# Mutational analysis of a minibinder against the Getseptimavirus head-to-tail connector protein

The target was the head-to-tail connector protein of Getseptimavirus.

Target sequence: MYEVIVRPNADDLIRGMQDNVIRTVETYREAYAAVVDYAKNTYMELNPGYNRTVGNETYRVFTLDCGFNGAIKVRTV

Starting binder sequence: NSKEEYLVAMEEIEDIIEKIVLEYLAEGGKSKTKKELIDEFEGIAAKEHPKNFDEHMKLFRKIIDKLFAQ

Co-folded model of the target and the binder:
Amino acid sequence: MYEVIVRPNADDLIRGMQDNVIRTVETYREAYAAVVDYAKNTYMELNPGYNRTVGNETYRVFTLDCGFNGAIKVRTV
Amino acid sequence: NSKEEYLVAMEEIEDIIEKIVLEYLAEGGKSKTKKELIDEFEGIAAKEHPKNFDEHMKLFRKIIDKLFAQ
Repeated sequence: MYEVIVRPNADDLIRGMQDNVIRTVETYREAYAAVVDYAKNTYMELNPGYNRTVGNETYRVFTLDCGFNGAIKVRTV
Repeated sequence: NSKEEYLVAMEEIEDIIEKIVLEYLAEGGKSKTKKELIDEFEGIAAKEHPKNFDEHMKLFRKIIDKLFAQ
């Protein structure tokens, strides 16, 4: 199982918005398709992605614009 | 320091910033002063990722300035 997660931008964060799971899917292929679709619909620039491990969780992060610019990531659940 | 190490450190710092801001808002926005929030984050940033301290402080100050201006 994979979760597609969006981190709020700075303006949304200060309004109290949290990271949101926008899709939960069975396969990575489905998760990647959801990332592409979300980025297209919101005019976000995607990068090839990189893997990140935090504790026991592994994420694939698709945005390189750090600093609360609206990140997209996928984690295995 | 690779580009990936930089991005991982930034992601960890953003997780911390989210936690601090959201807890402040959940407590009704009067639980701590601006200075108290900055001092709290400063201690964490100096300990967790000292090589990127200045950049992480710049990001946190940007967020905190927006938070207290609204």

All structures and binding effects described here were computed, not measured, and should be read as predictions.

## 1. Leu25 to Arg

The Leu25 to Arg variant was predicted to bind far less strongly than the starting design, which remained the working design. Binder Leu25, in helix 1, had rested against target Ile14. The candidate could not be placed reliably on the target, but a charged side chain plausibly suited this nonpolar neighbour poorly.

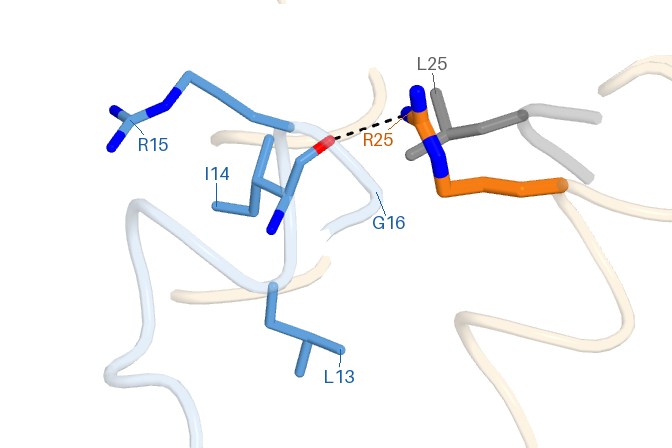
Leu25 to Arg, with the old side chain in gray, the new one in orange, and target Leu13, Ile14, Arg15 and Gly16 in blue. In every panel, a dashed line is a polar contact in that particular model; the text follows the consensus of the predictions, so the two can differ.

## 2. Val21 to Trp

Val21 to Trp severely impaired predicted binding and was dropped. Binder Val21, in helix 1, had touched target Leu13. No dependable binding geometry emerged for the mutant, so crowding by the much larger indole ring was only a possible explanation.

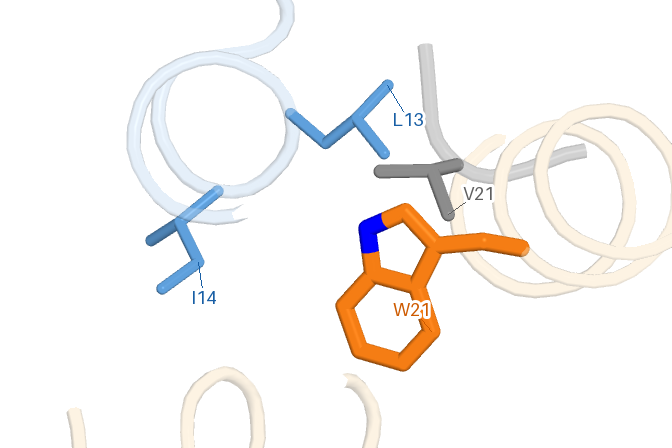
Val21 to Trp beside target Leu13 and Ile14.

## 3. Glu11 to Gln

The Glu11 to Gln mutant was expected to bind less avidly than the working design and was not kept. In helix 1, binder Glu11 had formed salt bridges with target Arg52 and Lys73, whereas the neutral amide lay against target Ala71. Binder Glu4 and Leu7 also left target Tyr50, and binder Met10 left target Cys66, so the cost could not be assigned to charge alone.

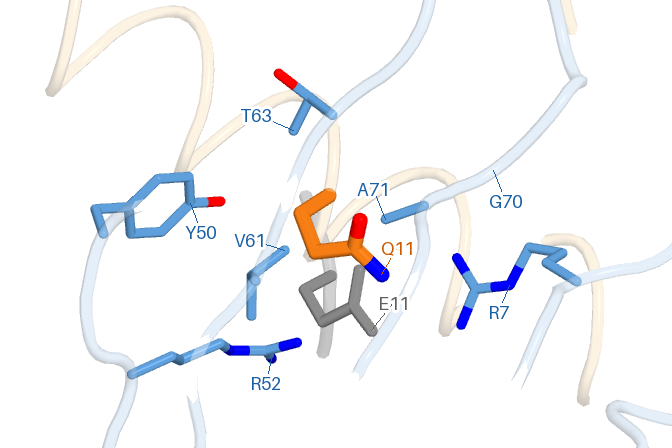
Glu11 to Gln among target residues including Tyr50, Arg52 and Ala71.

## 4. Val8 to Gln, Glu14 to Phe and Glu18 to Gln

In the models, the variant combining Val8 to Gln, Glu14 to Phe and Glu18 to Gln seemed to bind more strongly, and it became the working design. All three sites lay in helix 1.

Binder Glu14 had paired with target Arg7, hydrogen-bonded to the target's Gly67 backbone and touched its Phe68. The new ring gave up the polar bonds but spread across target Arg7, Asn9, Ala10, Leu13 and Phe68, presumably burying more nonpolar surface. Binder Gln18 lost the glutamate's salt bridge to target Arg7, but replaced a like-charge approach to target Asp19 with a hydrogen bond. Binder Gln8 kept the contact with target Tyr50 but not Arg52. This candidate alone could not separate the contributions.

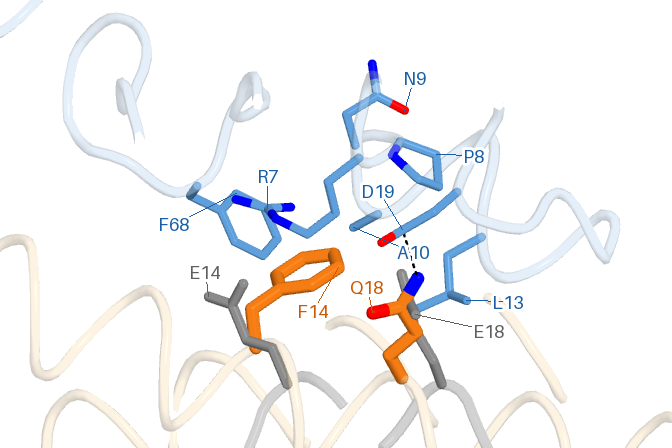
Glu14 to Phe and Glu18 to Gln near target Arg7, Leu13, Asp19 and Phe68.

## 5. Leu67 to Tyr

Leu67 to Tyr greatly weakened computed binding and was discarded. Both side chains at this helix 3 position touched target Ile14. With tyrosine, binder Lys66 also reached that residue, while binder Gln70 lost both its packing and its hydrogen bond there. The bulkier ring may have dislodged the binder's C-terminus.

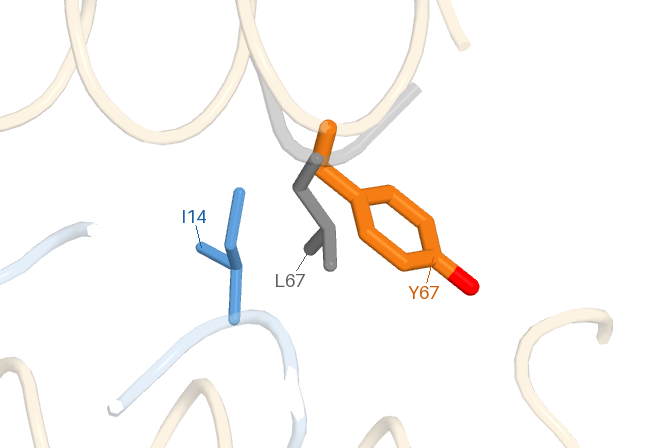
Leu67 to Tyr beside target Ile14.

## 6. Gln8 to Pro, Gln18 to Ile and Val21 to Trp

The mutant carrying Gln8 to Pro, Gln18 to Ile and Val21 to Trp was expected to bind far less avidly than the working design and was rejected. Its placement was too uncertain to assign contacts. Proline could have distorted helix 1, and isoleucine could not hydrogen-bond to target Asp19. Tryptophan, already damaging alone in candidate 2, may have been enough to cause the loss.

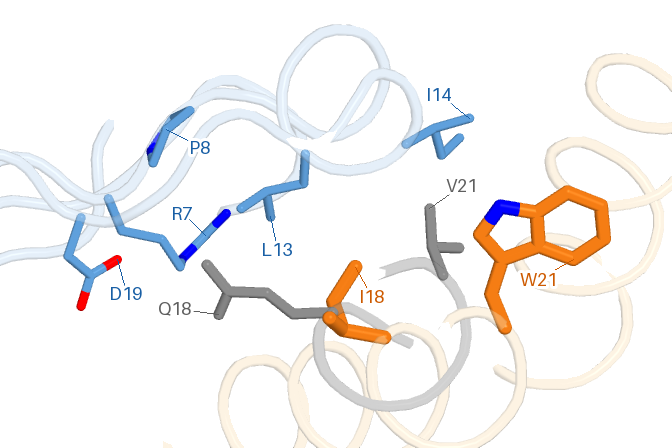
Gln18 to Ile and Val21 to Trp near target Arg7, Leu13, Ile14 and Asp19.

## 7. Phe14 to Glu

The Phe14 to Glu variant appeared in the models to bind less strongly than the working design, so phenylalanine stayed. Glutamate restored the salt bridge to target Arg7 and hydrogen-bonded to the target's Phe68 backbone, but no longer covered target Asn9, Ala10 or Leu13. This reversion isolated one mutation from candidate 4 and suggested that broad packing was worth more here than a charge pair.

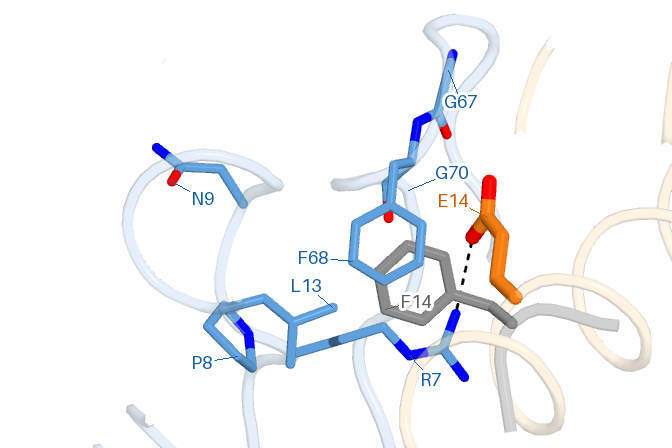
Phe14 to Glu near target Arg7, Asn9, Leu13 and Phe68.

## 8. Gln8 to Val, Phe14 to Glu and Phe53 to Leu

Together, Gln8 to Val, Phe14 to Glu and Phe53 to Leu impaired predicted binding and were not adopted. Binder Val8 still touched target Tyr50, and binder position 53, in helix 3, made no persistent target contact with either side chain. Binder Glu14 again traded broad packing for a salt bridge with target Arg7, making it a likely contributor given candidate 7.

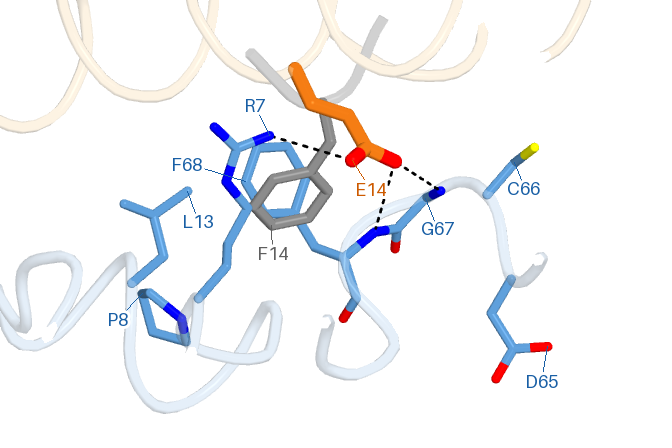
Phe14 to Glu with target Arg7, Leu13, Gly67 and Phe68.

## 9. Glu11 to Gln

On the current working design, the Glu11 to Gln mutant was expected to bind far less avidly and was set aside. Here binder Glu11 had paired with target Arg7 and touched target Val61. Glutamine instead hydrogen-bonded to that arginine and leaned against target Arg52 and Thr63. The salt bridge from binder Lys3 to target Glu45 disappeared, as did contacts of binder Leu7 and Phe14 with target Cys66 and Asn9, respectively. Accommodating the long neutral side chain may have shifted helix 1.

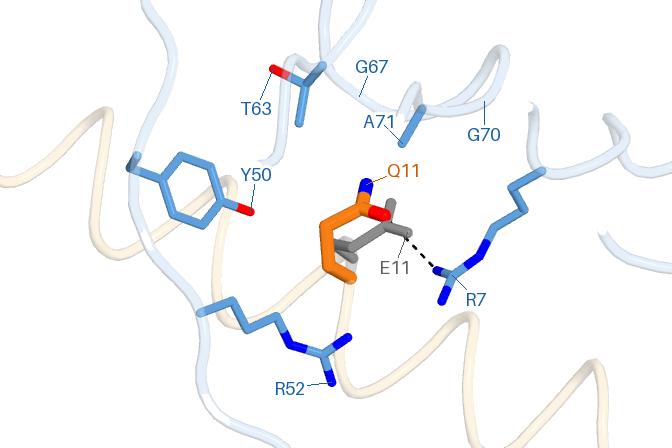
Glu11 to Gln near target Arg7, Arg52 and Thr63.

## 10. Phe14 to Gln

The Phe14 to Gln variant was predicted to bind less strongly than the working design, which was retained. Glutamine hydrogen-bonded to target Arg7 and the target's Phe68 backbone, but lacked the ring's contacts with target Asn9, Ala10 and Leu13. Because neutral and acidic replacements both fell short, phenylalanine's advantage probably came from its shape and nonpolar surface.

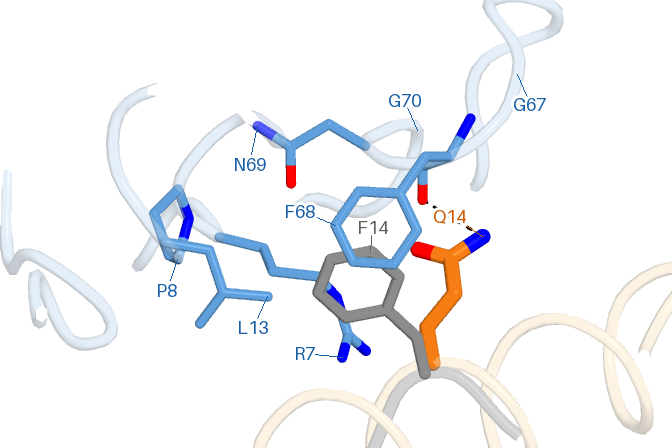
Phe14 to Gln near target Arg7, Leu13 and Phe68.

## 11. Ala26 to Lys

Ala26 to Lys improved predicted binding and entered the working design. Neither residue at this helix 1 position engaged the target consistently, so the contacts did not explain the gain.

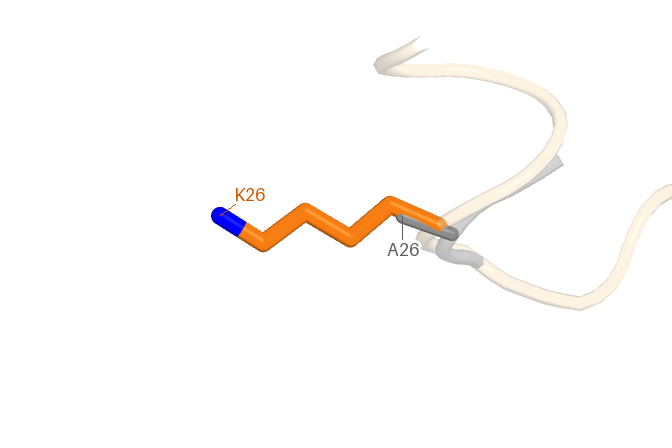
Ala26 to Lys, with no target residue close enough to be drawn.

## 12. Tyr6 to Leu, Phe14 to His and Leu59 to Asp

The mutant with Tyr6 to Leu, Phe14 to His and Leu59 to Asp was expected to bind far less avidly than the working design and was dropped. Binder position 6, in helix 1, lost a glancing contact with target Cys66. Binder His14 hydrogen-bonded to target Arg7 but missed target Asn9, Ala10 and Leu13. In helix 3, binder Asp59 put a carboxylate against target Phe68 in place of leucine, probably at a desolvation cost. The individual effects were not resolved.

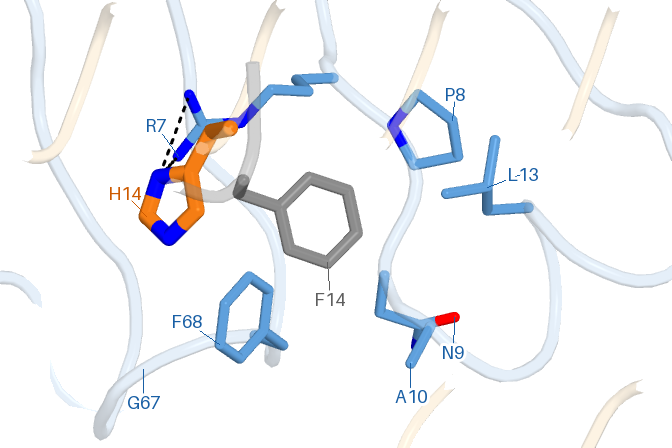
Phe14 to His near target Arg7, Asn9, Ala10, Leu13 and Phe68.

## 13. Lys3 to Ala, Leu22 to Phe and Lys66 to Glu

The variant with Lys3 to Ala, Leu22 to Phe and Lys66 to Glu was modelled as binding far less strongly than the working design and was not kept. In helix 1, binder Ala3 lost marginal contacts with target Glu45 and Asn47, while binder Phe22 added target Met17 to the contacts with target Leu13, Gly16 and Gln18. In helix 3, binder Glu66 turned a salt bridge with target Asp11 into a meeting of like charges. Repulsion was a plausible cause, although it was not tested alone.

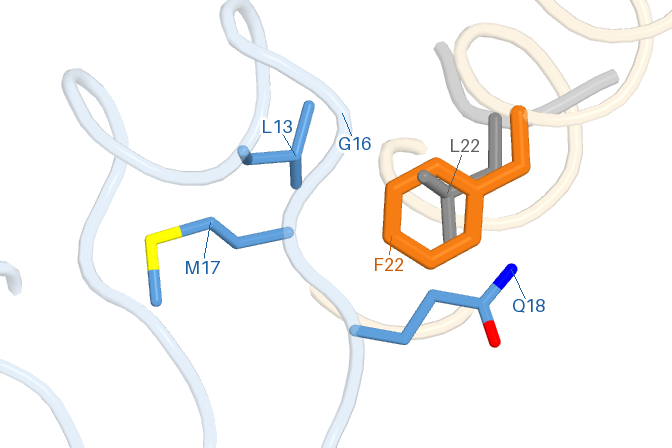
Leu22 to Phe beside target Leu13, Gly16, Met17 and Gln18.

## 14. Gln8 to Phe, Ile17 to Val and Gln18 to Met

Gln8 to Phe, Ile17 to Val and Gln18 to Met together sharply reduced computed binding and were discarded. In helix 1, binder Phe8 stayed on target Tyr50, and binder Val17 met target Phe68, whereas isoleucine had grazed target Leu13. Binder Met18 lay against target Ala10, Leu13 and Ile14, without the hydrogen bond to target Asp19. Binder Val21 also lost target Leu13. The combined changes may have disturbed a well-fitted patch.

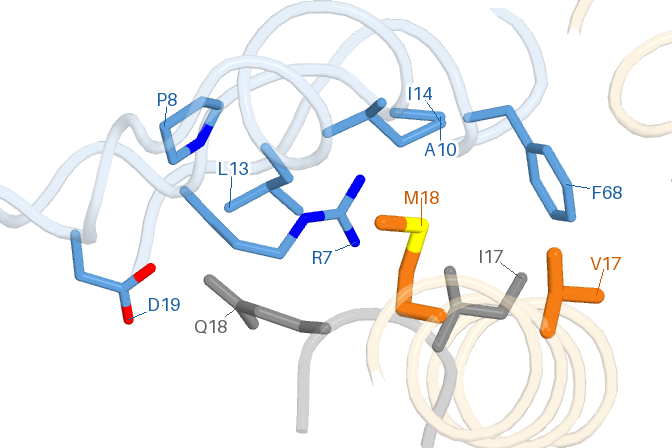
Gln18 to Met and Ile17 to Val near target Ala10, Leu13, Ile14, Asp19 and Phe68.

## 15. Phe14 to Gln, Gln18 to Phe and Gln70 to Phe

The mutant bearing Phe14 to Gln, Gln18 to Phe and Gln70 to Phe was expected to bind far less avidly than the working design and was rejected. Binder Gln14 exchanged the ring's packing for a hydrogen bond to the target's Gly67 backbone. Binder Phe18 touched target Arg7, Pro8 and Leu13 but could not bond to target Asp19. In the terminal loop, binder Phe70 only brushed target Ile14, and the hydrogen bond to its backbone was gone. Any of these losses could have contributed.

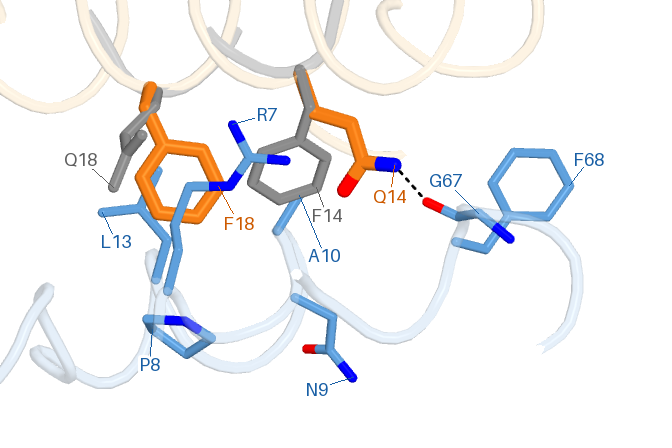
Gln18 to Phe and Phe14 to Gln near target Arg7, Pro8, Leu13 and Gly67.

## 16. Glu11 to Ser

The Glu11 to Ser variant seemed in the models to bind more strongly, and it became the working design. Serine gave up the salt bridge to target Arg7 and the contact with target Val61. It instead hydrogen-bonded to that arginine through both side chain and backbone, and formed a backbone-to-backbone hydrogen bond with target Gly67. Binder Asp15 paired with target Arg7 and binder Ile17 reached target Phe68, although binder Leu25 left target Ile14.

Candidate 9 had made similar bonds to target Arg7 but lacked the link to target Gly67. Serine's small size may therefore have mattered most, by letting the two backbones approach.

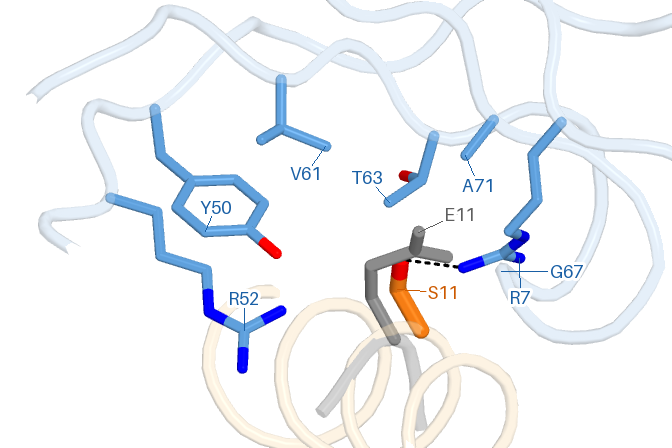
Glu11 to Ser near target Arg7, Val61 and Gly67.

## 17. Leu59 to Phe

Leu59 to Phe impaired predicted binding, so leucine stayed. Both side chains reached target Phe68 from helix 3. With phenylalanine, binder Ser11 gained a hydrogen bond to target Tyr50, but binder Met10 and Ser11 lost target Gly67, and binder Ile17 lost target Phe68. The larger ring may have pushed this target loop away from helix 1.

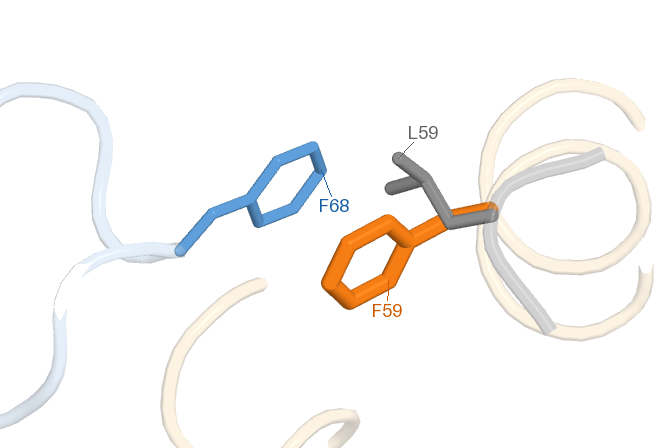
Leu59 to Phe beside target Phe68.

## Final design and target preferences

Candidate 16 was the best design and was predicted to bind far more strongly than the starting design, with a confidently modelled interface. It carried Val8 to Gln, Glu11 to Ser, Glu14 to Phe, Glu18 to Gln and Ala26 to Lys.

Final binder sequence: NSKEEYLQAMSEIFDIIQKIVLEYLKEGGKSKTKKELIDEFEGIAAKEHPKNFDEHMKLFRKIIDKLFAQ

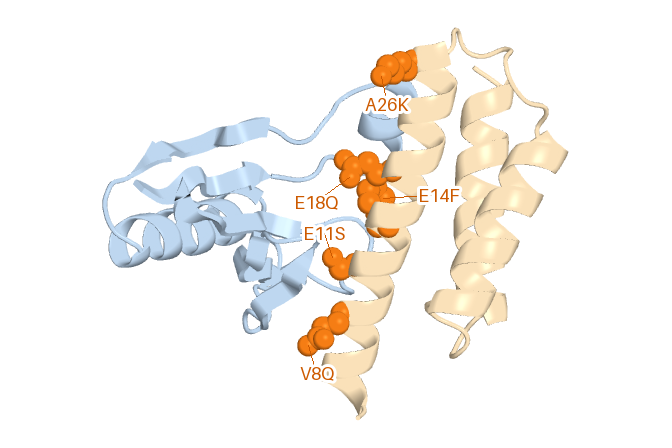
The final complex, with the target in pale blue, the binder in pale orange and side chains that differ from the start as orange spheres.

The predictions favored closely fitted nonpolar cover over target Ala10, Leu13, Ile14 and Phe68. On the binder, this meant phenylalanine at position 14, supported by aliphatic Ile17, Val21, Leu22, Leu59, Ile63 and Leu67. They also favored a small hydrogen-bonding residue at binder position 11, next to target Arg7 and Gly67.

Around this core, the preferred design placed acidic binder Glu12 and Asp15 toward the target's basic patch of Arg7, Arg52 and Lys73, and binder Lys66 opposite target Asp11. Neutral amides at binder positions 18 and 70 bonded to target Asp19 and the target's Ile14 backbone, respectively. None of these surrounding polar positions was tested singly.

The predictions disfavored polar replacements for binder Phe14, glutamine at position 11, arginine at position 25 and the larger aromatic residues tried at positions 21, 59 and 67. Less directly, they argued against acidic side chains facing target Phe68 or Asp11.